Mutating a minibinder against L-threonylcarbamoyladenylate synthase

The target was bacterial L-threonylcarbamoyladenylate synthase: MIRSSSSQAHPVEQVRWSQLEAPVLRAVEVLVGGGVVVYPTETVYGIGTSLTVGDEGIERVRRAKGSPPGRPFLVLVDSLERAFSLWSTVSPLARQLAERHWPGPLTLIAPAAKGLPEGLLGRVERDGEELSTVSVRVPGDLRLTRLLRALGAPLLSTSANLKGEPPPVRFADVDVQALRPDLAIDAGACVGGLPSTLVSVAGSEPMVLRQGELVIEEFES

The starting minibinder was: STEIFLIELDDDDDDDEALKSKAREMFKSILKKNGLSRKGARMKAARIRNKRTGTTYLLIIIFT

Co-folded model of the target and the binder:
Amino acid sequence: MIRSSSSQAHPVEQVRWSQLEAPVLRAVEVLVGGGVVVYPTETVYGIGTSLTVGDEGIERVRRAKGSPPGRPFLVLVDSLERAFSLWSTVSPLARQLAERHWPGPLTLIAPAAKGLPEGLLGRVERDGEELSTVSVRVPGDLRLTRLLRALGAPLLSTSANLKGEPPPVRFADVDVQALRPDLAIDAGACVGGLPSTLVSVAGSEPMVLRQGELVIEEFES
Amino acid sequence: STEIFLIELDDDDDDDEALKSKAREMFKSILKKNGLSRKGARMKAARIRNKRTGTTYLLIIIFT
């Protein structure tokens, strides 16, 4: 077995988000090539790859984070129409929440459409049966929306933290050297500072799985 | 059948009891408008607050 004696890690390519189109175009170029990108959202920094890479891309991101197998990702899309196409059913509640809070800091989990990569899928039990689910968000960051539109494909996404660490709000808090993305986009601090609120509408009743920028307080009946 | 309402709230509507009362009045109004009795109907309500914008909503879900 022959190994290089060089121990120096090569620098990760970094660009700053500016008012110009160049950083978006570079990110699209990397994603179209099957690469992994760290990017800001209006809540926290994300790491992901194009859905068109499929399970291979999901596995690469999972390894970079040190995440255990079977943990689902979310999918970022640029529109309600594209979001709804990822679900087999769009309940009245899912539609109302999406129409009111998207683009924005809400992630919705609903029954998955057929044909999605296995590593994307979550699971929920309903009436003794296991259903596949997918988590979807239309993010509120305008440049991320432009990136998604230019990419022309959903972006597989998770927070850009290592296992056990909090989701990073500032680029300085992203461990770029440990994550080893093909490109990291530096926009300083994200506006929100809290992750998206996670709501499941896949079961018989809605459930808030994570409180975030939207605080949802159910009244007792 | 399920009806969903998201009502944006003014700043002075942050009292939980007032919001519960508003939800109950809406429930009664919807039942009357649709000619339904409370038998077989139920309601869930929640406050949704966007911490960044400060915007608050009353979510009402009516199952009939």

All structures and binding effects described here were predicted by computation, and none was measured.

The first mutant was A45D+I48R, and my read of the prediction was a large loss in affinity. On the binder's second strand, Ala45 had made a backbone hydrogen bond to target Phe219 and packed against it, while Ile48 had rested on target Leu214 and Ile216. The mutant could not be placed reliably. Putting charges against these hydrophobic residues was the likely problem, though either mutation could have been responsible.

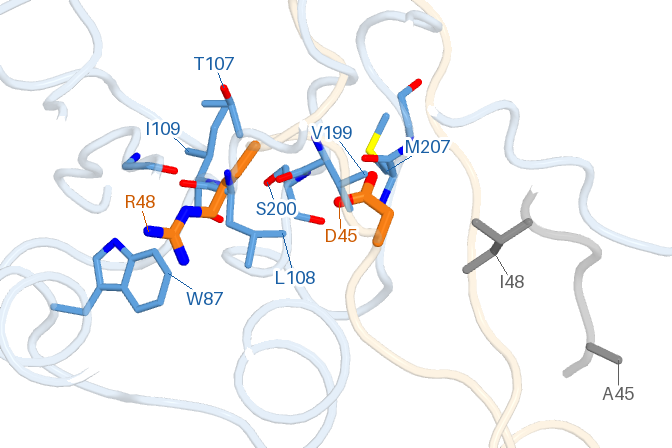
A45D+I48R overlaid on the earlier pose, with old side chains in gray, new ones in orange, and target residues including Trp87, Leu108 and Val199 in blue. The close-ups each come from a single predicted structure, whose polar contacts are dashed; the text counts only contacts that most of the models share.

For R49E+L58A, the model expected binding to fall sharply. Binder Arg49 had paired its backbone with target Val215, and binder Leu58 had only grazed target Phe219. No dependable complex emerged. The charge reversal may have repelled the acidic target segment, or the smaller alanine may have loosened the binder's fold.

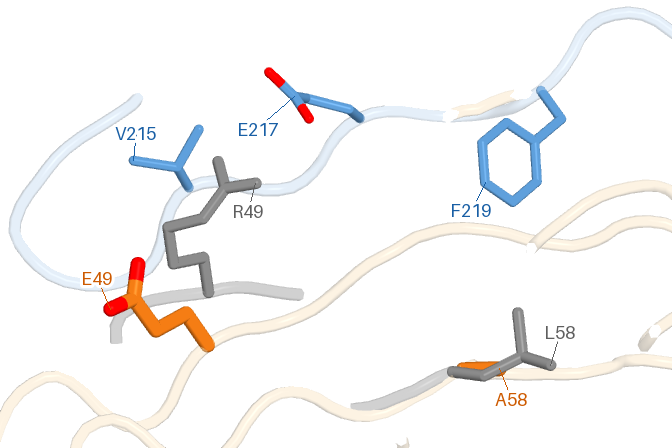
R49E+L58A overlaid on the earlier pose, with target Val215, Glu217 and Phe219.

If R47K was made, the binder was predicted to bind worse. Binder Arg47 had held target Glu217 through both a backbone hydrogen bond and a salt bridge, whereas the mutant's placement was uncertain. Lysine kept the charge, so arginine's longer reach or broad guanidinium group probably mattered. The starting sequence remained the working design.

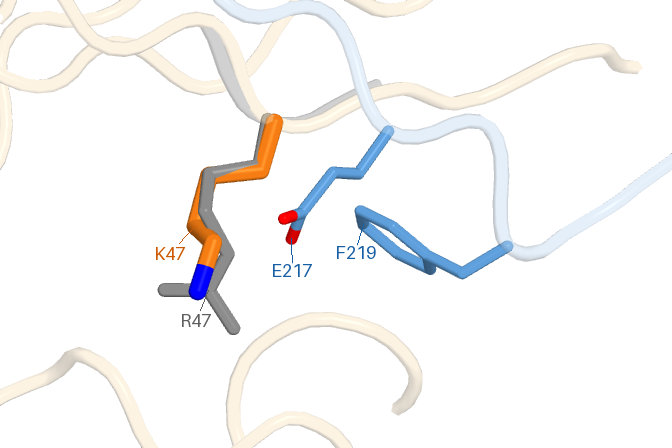
R47K with target Glu217 and Phe219.

Predicted binding with I4V+E8N improved greatly. On the binder's first strand, Val4 sat against target Pro92, Leu93 and Gln96, as isoleucine had. Binder Glu8 had brushed target Arg100, while Asn8 had no consistent partner. Elsewhere, binder Leu6, Ala23 and Met43 gained packing against target Leu97, Phe219 and Glu220, respectively, and binder Asp16 left Phe219. The binder may have settled more snugly, but neither mutation could be credited alone. This became the working design.

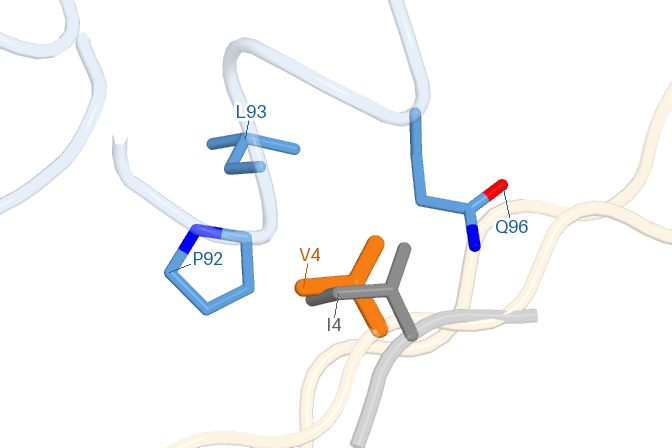
I4V with target Pro92, Leu93 and Gln96.

My read of the prediction for A45V was probably no real difference. Binder Val45 kept the packing and backbone hydrogen bond with target Phe219 but lost alanine's backbone bond to target Glu220. The recently gained contacts of binder Leu6, Ala23 and Met43 disappeared, and Asp16 returned to target Phe219. A somewhat larger nonpolar side chain seemed tolerable, but the working design kept alanine.

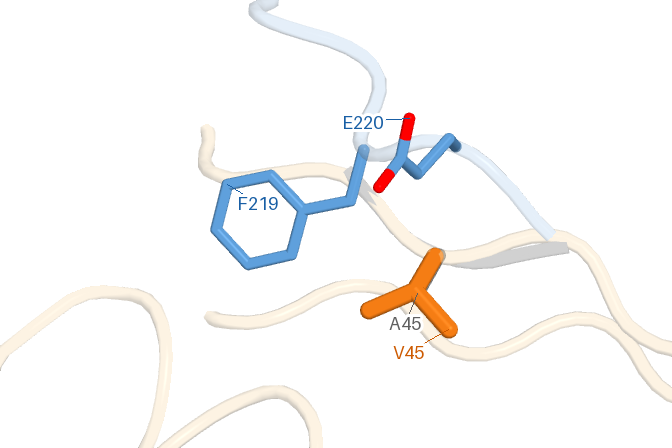
A45V with target Phe219 and Glu220.

For L19F+K51H, the model expected a steep fall in binding. Leu19, on the binder's first helix, had leaned on target Phe219. Lys51, in a binder loop, had lain against target Leu194, Glu213 and Val215 and paired its backbone with Glu213. The mutant had no convincing binding position. Rigid rings may have fitted poorly in place of more flexible chains, although the two effects were not separated.

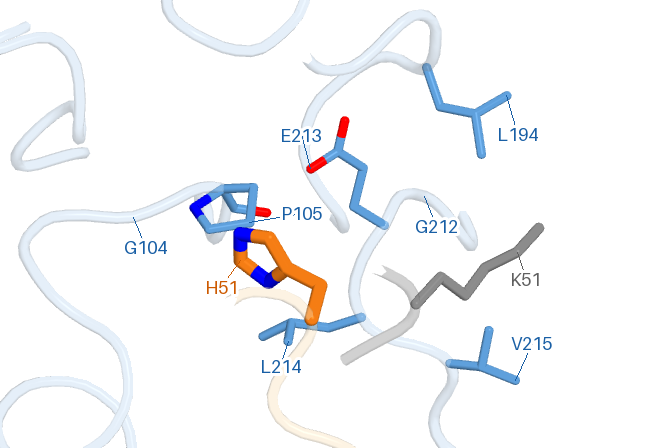
K51H overlaid on the earlier pose, with target Leu194, Glu213 and Val215.

If M43H+L58I was made, the binder was expected to bind far worse. In the working design, Met43 packed against target Glu220 and Leu58, on the third strand, against target Phe219. The mutant complex was too uncertain to show what replaced these contacts. Histidine's polarity or isoleucine's branching near the backbone could have disturbed the packing.

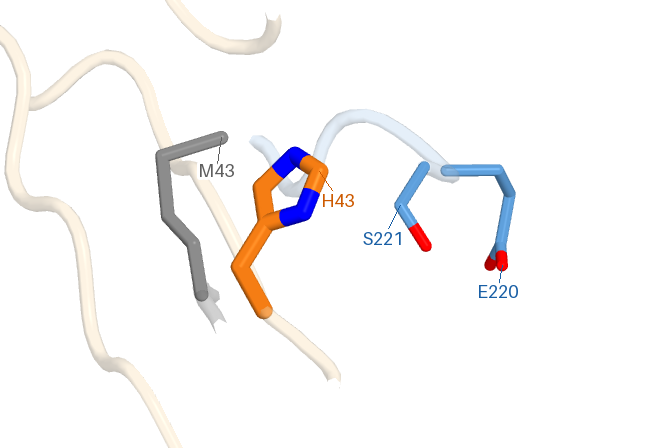
M43H with target Glu220 and Ser221.

Computed binding with T2L worsened greatly. Binder Thr2 had scarcely reached target Pro92, and Leu2 packed against it, while binder Ala23 lost contact with target Phe219. These modest changes did not explain so large a decline, but they showed that a new hydrophobic contact need not help.

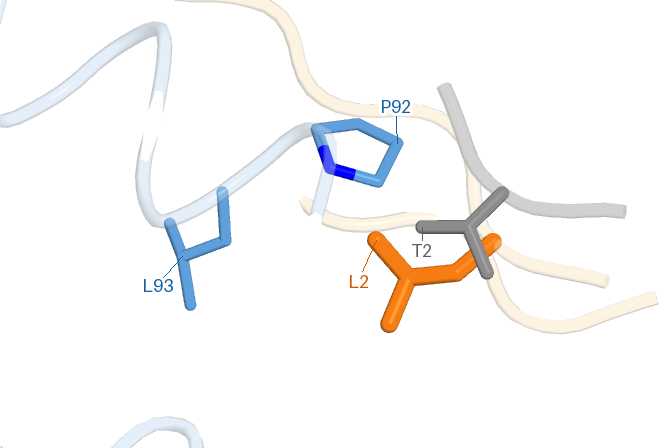
T2L with target Pro92 and Leu93.

I read L6Y+R42T as making little difference to predicted affinity. Binder Leu6 had contacted target Gln96, Leu97 and Arg100. Tyr6 exchanged Leu97 for target His101, to which it also hydrogen bonded. Binder Thr42 lost arginine's salt bridge to target Glu205 and found no steady replacement. Binder Asp16 replaced Ala23 against target Phe219, and binder Met43 and Ala45 lost their contacts with target Glu220. Gains and losses may have cancelled, and neither mutation was kept.

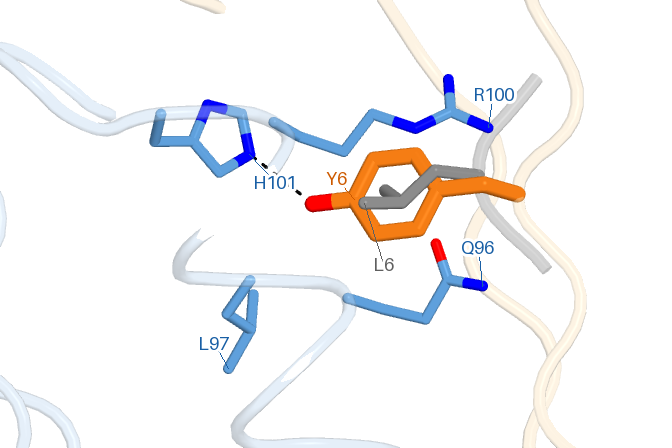
L6Y with target Gln96, Leu97, Arg100 and His101.

For T2I+L58K, the model expected binding to drop a long way. Binder Thr2 had been at the edge of target Pro92, and binder Leu58 against target Phe219, but the mutant gave no trustworthy pose. A charge at position 58 may have spoiled hydrophobic packing. However, a larger nonpolar residue at position 2 had already fared badly alone, so both mutations were suspect.

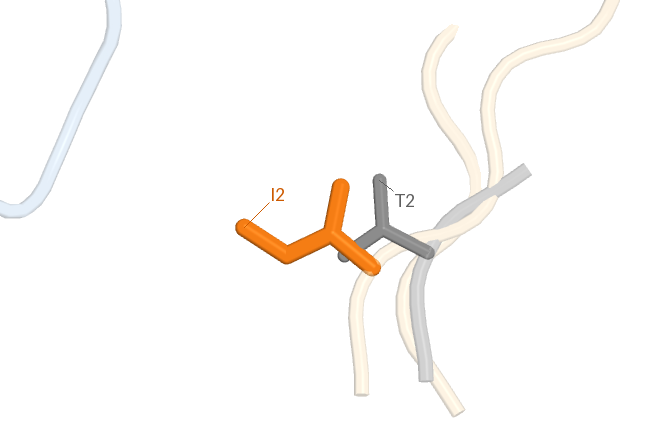
T2I overlaid on the earlier pose, with no target residue near enough to be drawn.

If L6I was made, the binder was predicted to bind better. Binder Ile6 retained leucine's packing against target Gln96, Leu97 and Arg100 and added a backbone hydrogen bond to Arg100. Isoleucine favors extended conformations, so it may have positioned the first strand better against this target helix. The working design now carried I4V+L6I+E8N.

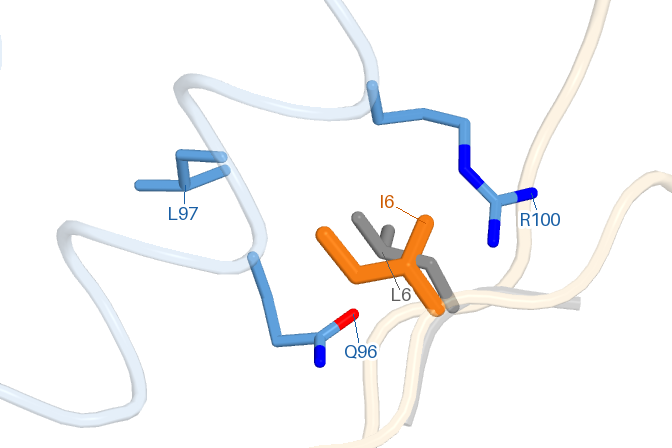
L6I with target Gln96, Leu97 and Arg100.

Modelled binding with K44R+R52Y became much weaker. Binder Lys44 had formed salt bridges with target Glu205 and Glu218 and touched Ser221, while binder Arg52 had packed and formed a salt bridge with target Glu213. The mutant's position was unresolved. Tyrosine could not supply that last salt bridge, which was a plausible cause, but the bulkier arginine at position 44 might also have contributed.

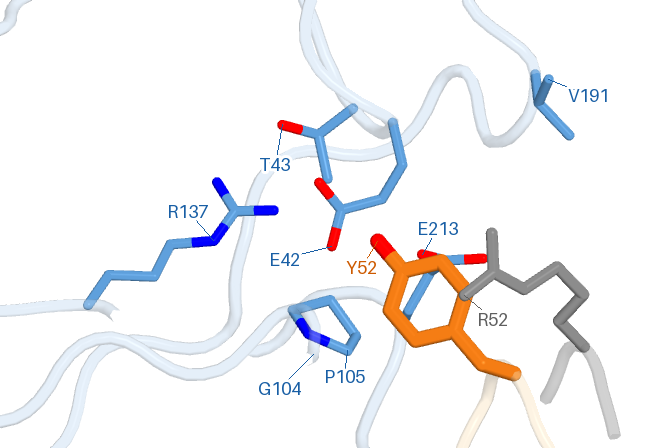
R52Y overlaid on the earlier pose, with target Arg137, Val191 and Glu213.

My read on L19K was a large predicted loss in affinity. Binder Leu19 had offered a nonpolar surface to target Phe219, and with lysine no reliable arrangement was found. Because this mutation came alone, it showed that the position was sensitive. Burying a charge between the binder's helix and the target's aromatic ring was probably costly.

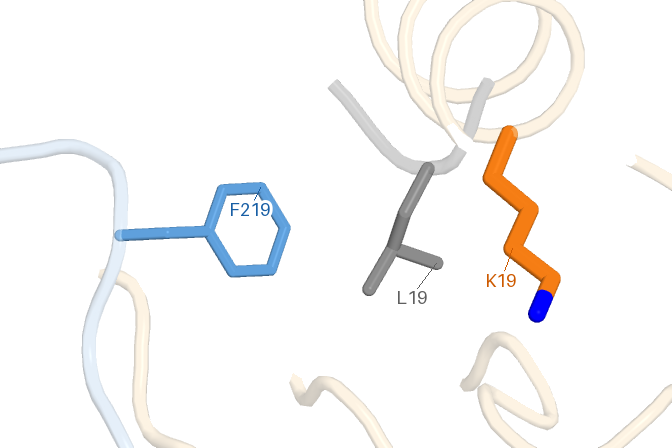
L19K overlaid on the earlier pose, with target Phe219.

For A45P+L58A, the model expected binding to fall heavily. Binder Ala45 had made backbone hydrogen bonds with target Phe219 and Glu220, and both it and binder Leu58 had packed against Phe219. The mutant could not be positioned with confidence. Proline lacks an amide hydrogen and may have broken the strand pairing, while Ala58 may have left a cavity. The working design stayed unchanged.

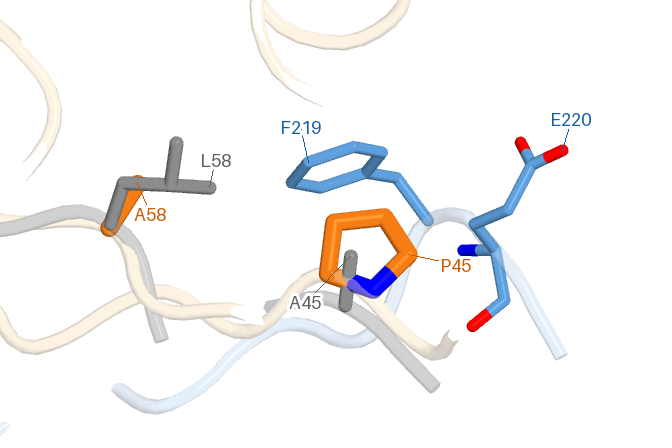
A45P+L58A overlaid on the earlier pose, with target Phe219 and Glu220.

If A46L+F63Y was made, the binder was expected to bind better. Binder Ala46 had contacted target Glu218, and Leu46 also reached the hydrophobic target Ile216. Binder Phe63 had lacked a steady partner, while Tyr63 skimmed target Ser204, Glu205 and Pro206. Binder Asp16, Lys20 and Lys44 gained packing against target Phe219, Glu220 and Pro206, respectively. Meanwhile, binder Ile6 lost target Leu97 and its bond to Arg100, and binder Ala23 left Phe219. Fuller hydrophobic packing was a plausible explanation, though neither mutation was tested alone. Both were kept.

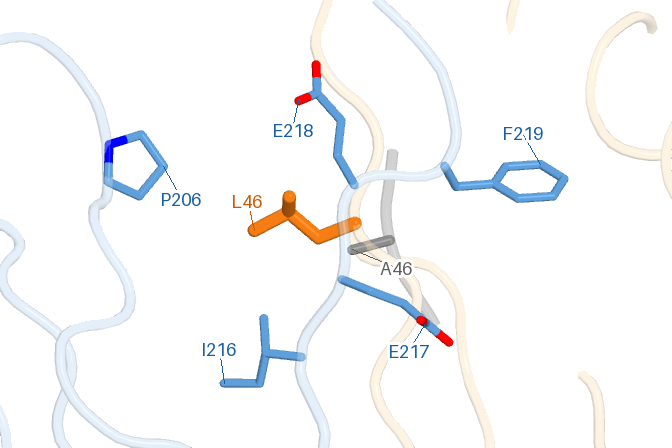
A46L with target Pro206, Ile216, Glu218 and Phe219.

The best design overall carried I4V+L6I+E8N+A46L+F63Y, had a confidently modelled interface, and was predicted to bind far better than the starting binder: STEVFIINLDDDDDDDEALKSKAREMFKSILKKNGLSRKGARMKALRIRNKRTGTTYLLIIIYT

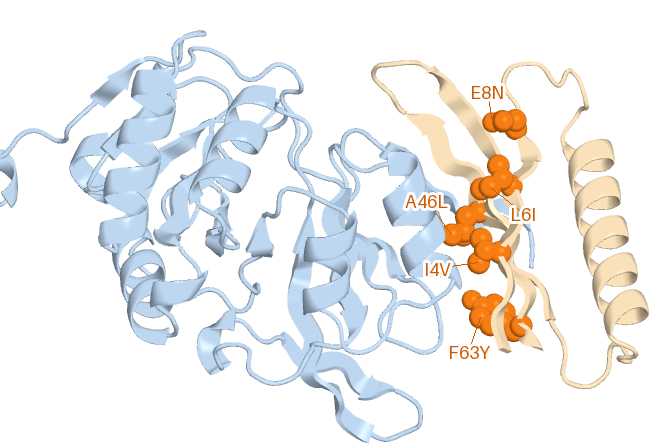
The final complex, with the target in pale blue, the binder in pale orange, and side chains that differ from the start as orange spheres.

The predictions favored a binder whose second strand and following loop paired with the target's Glu213 to Glu220 segment through the backbones of positions 45, 47, 49 and 51. Along this stretch they favored a small nonpolar residue at 45, arginine over lysine at 47, and hydrophobic Leu46 and Ile48 against target Ile216. Binder Leu19, Ala45 and Leu58 gave target Phe219 nonpolar surroundings. Positive side chains suited the acidic borders, where binder Arg42 and Lys44 met target Glu205, Arg24 met target Glu220, and Arg52 met target Glu213.

Against the target helix from Pro92 to His101, the favored binder presented aliphatic Val4, Ile6, Leu59 and Ile61, with Asn8 and Tyr57 hydrogen bonding to target Arg100 and His101, respectively. The predictions argued directly against leucine at binder position 2 and lysine at 19 or 47. With less certainty, because the mutations came in pairs, they also discouraged charges at 45, 48 or 58, proline in the pairing strand, other replacements of Leu19 or Leu58, and loss of the positive side chains at 49, 51 and 52.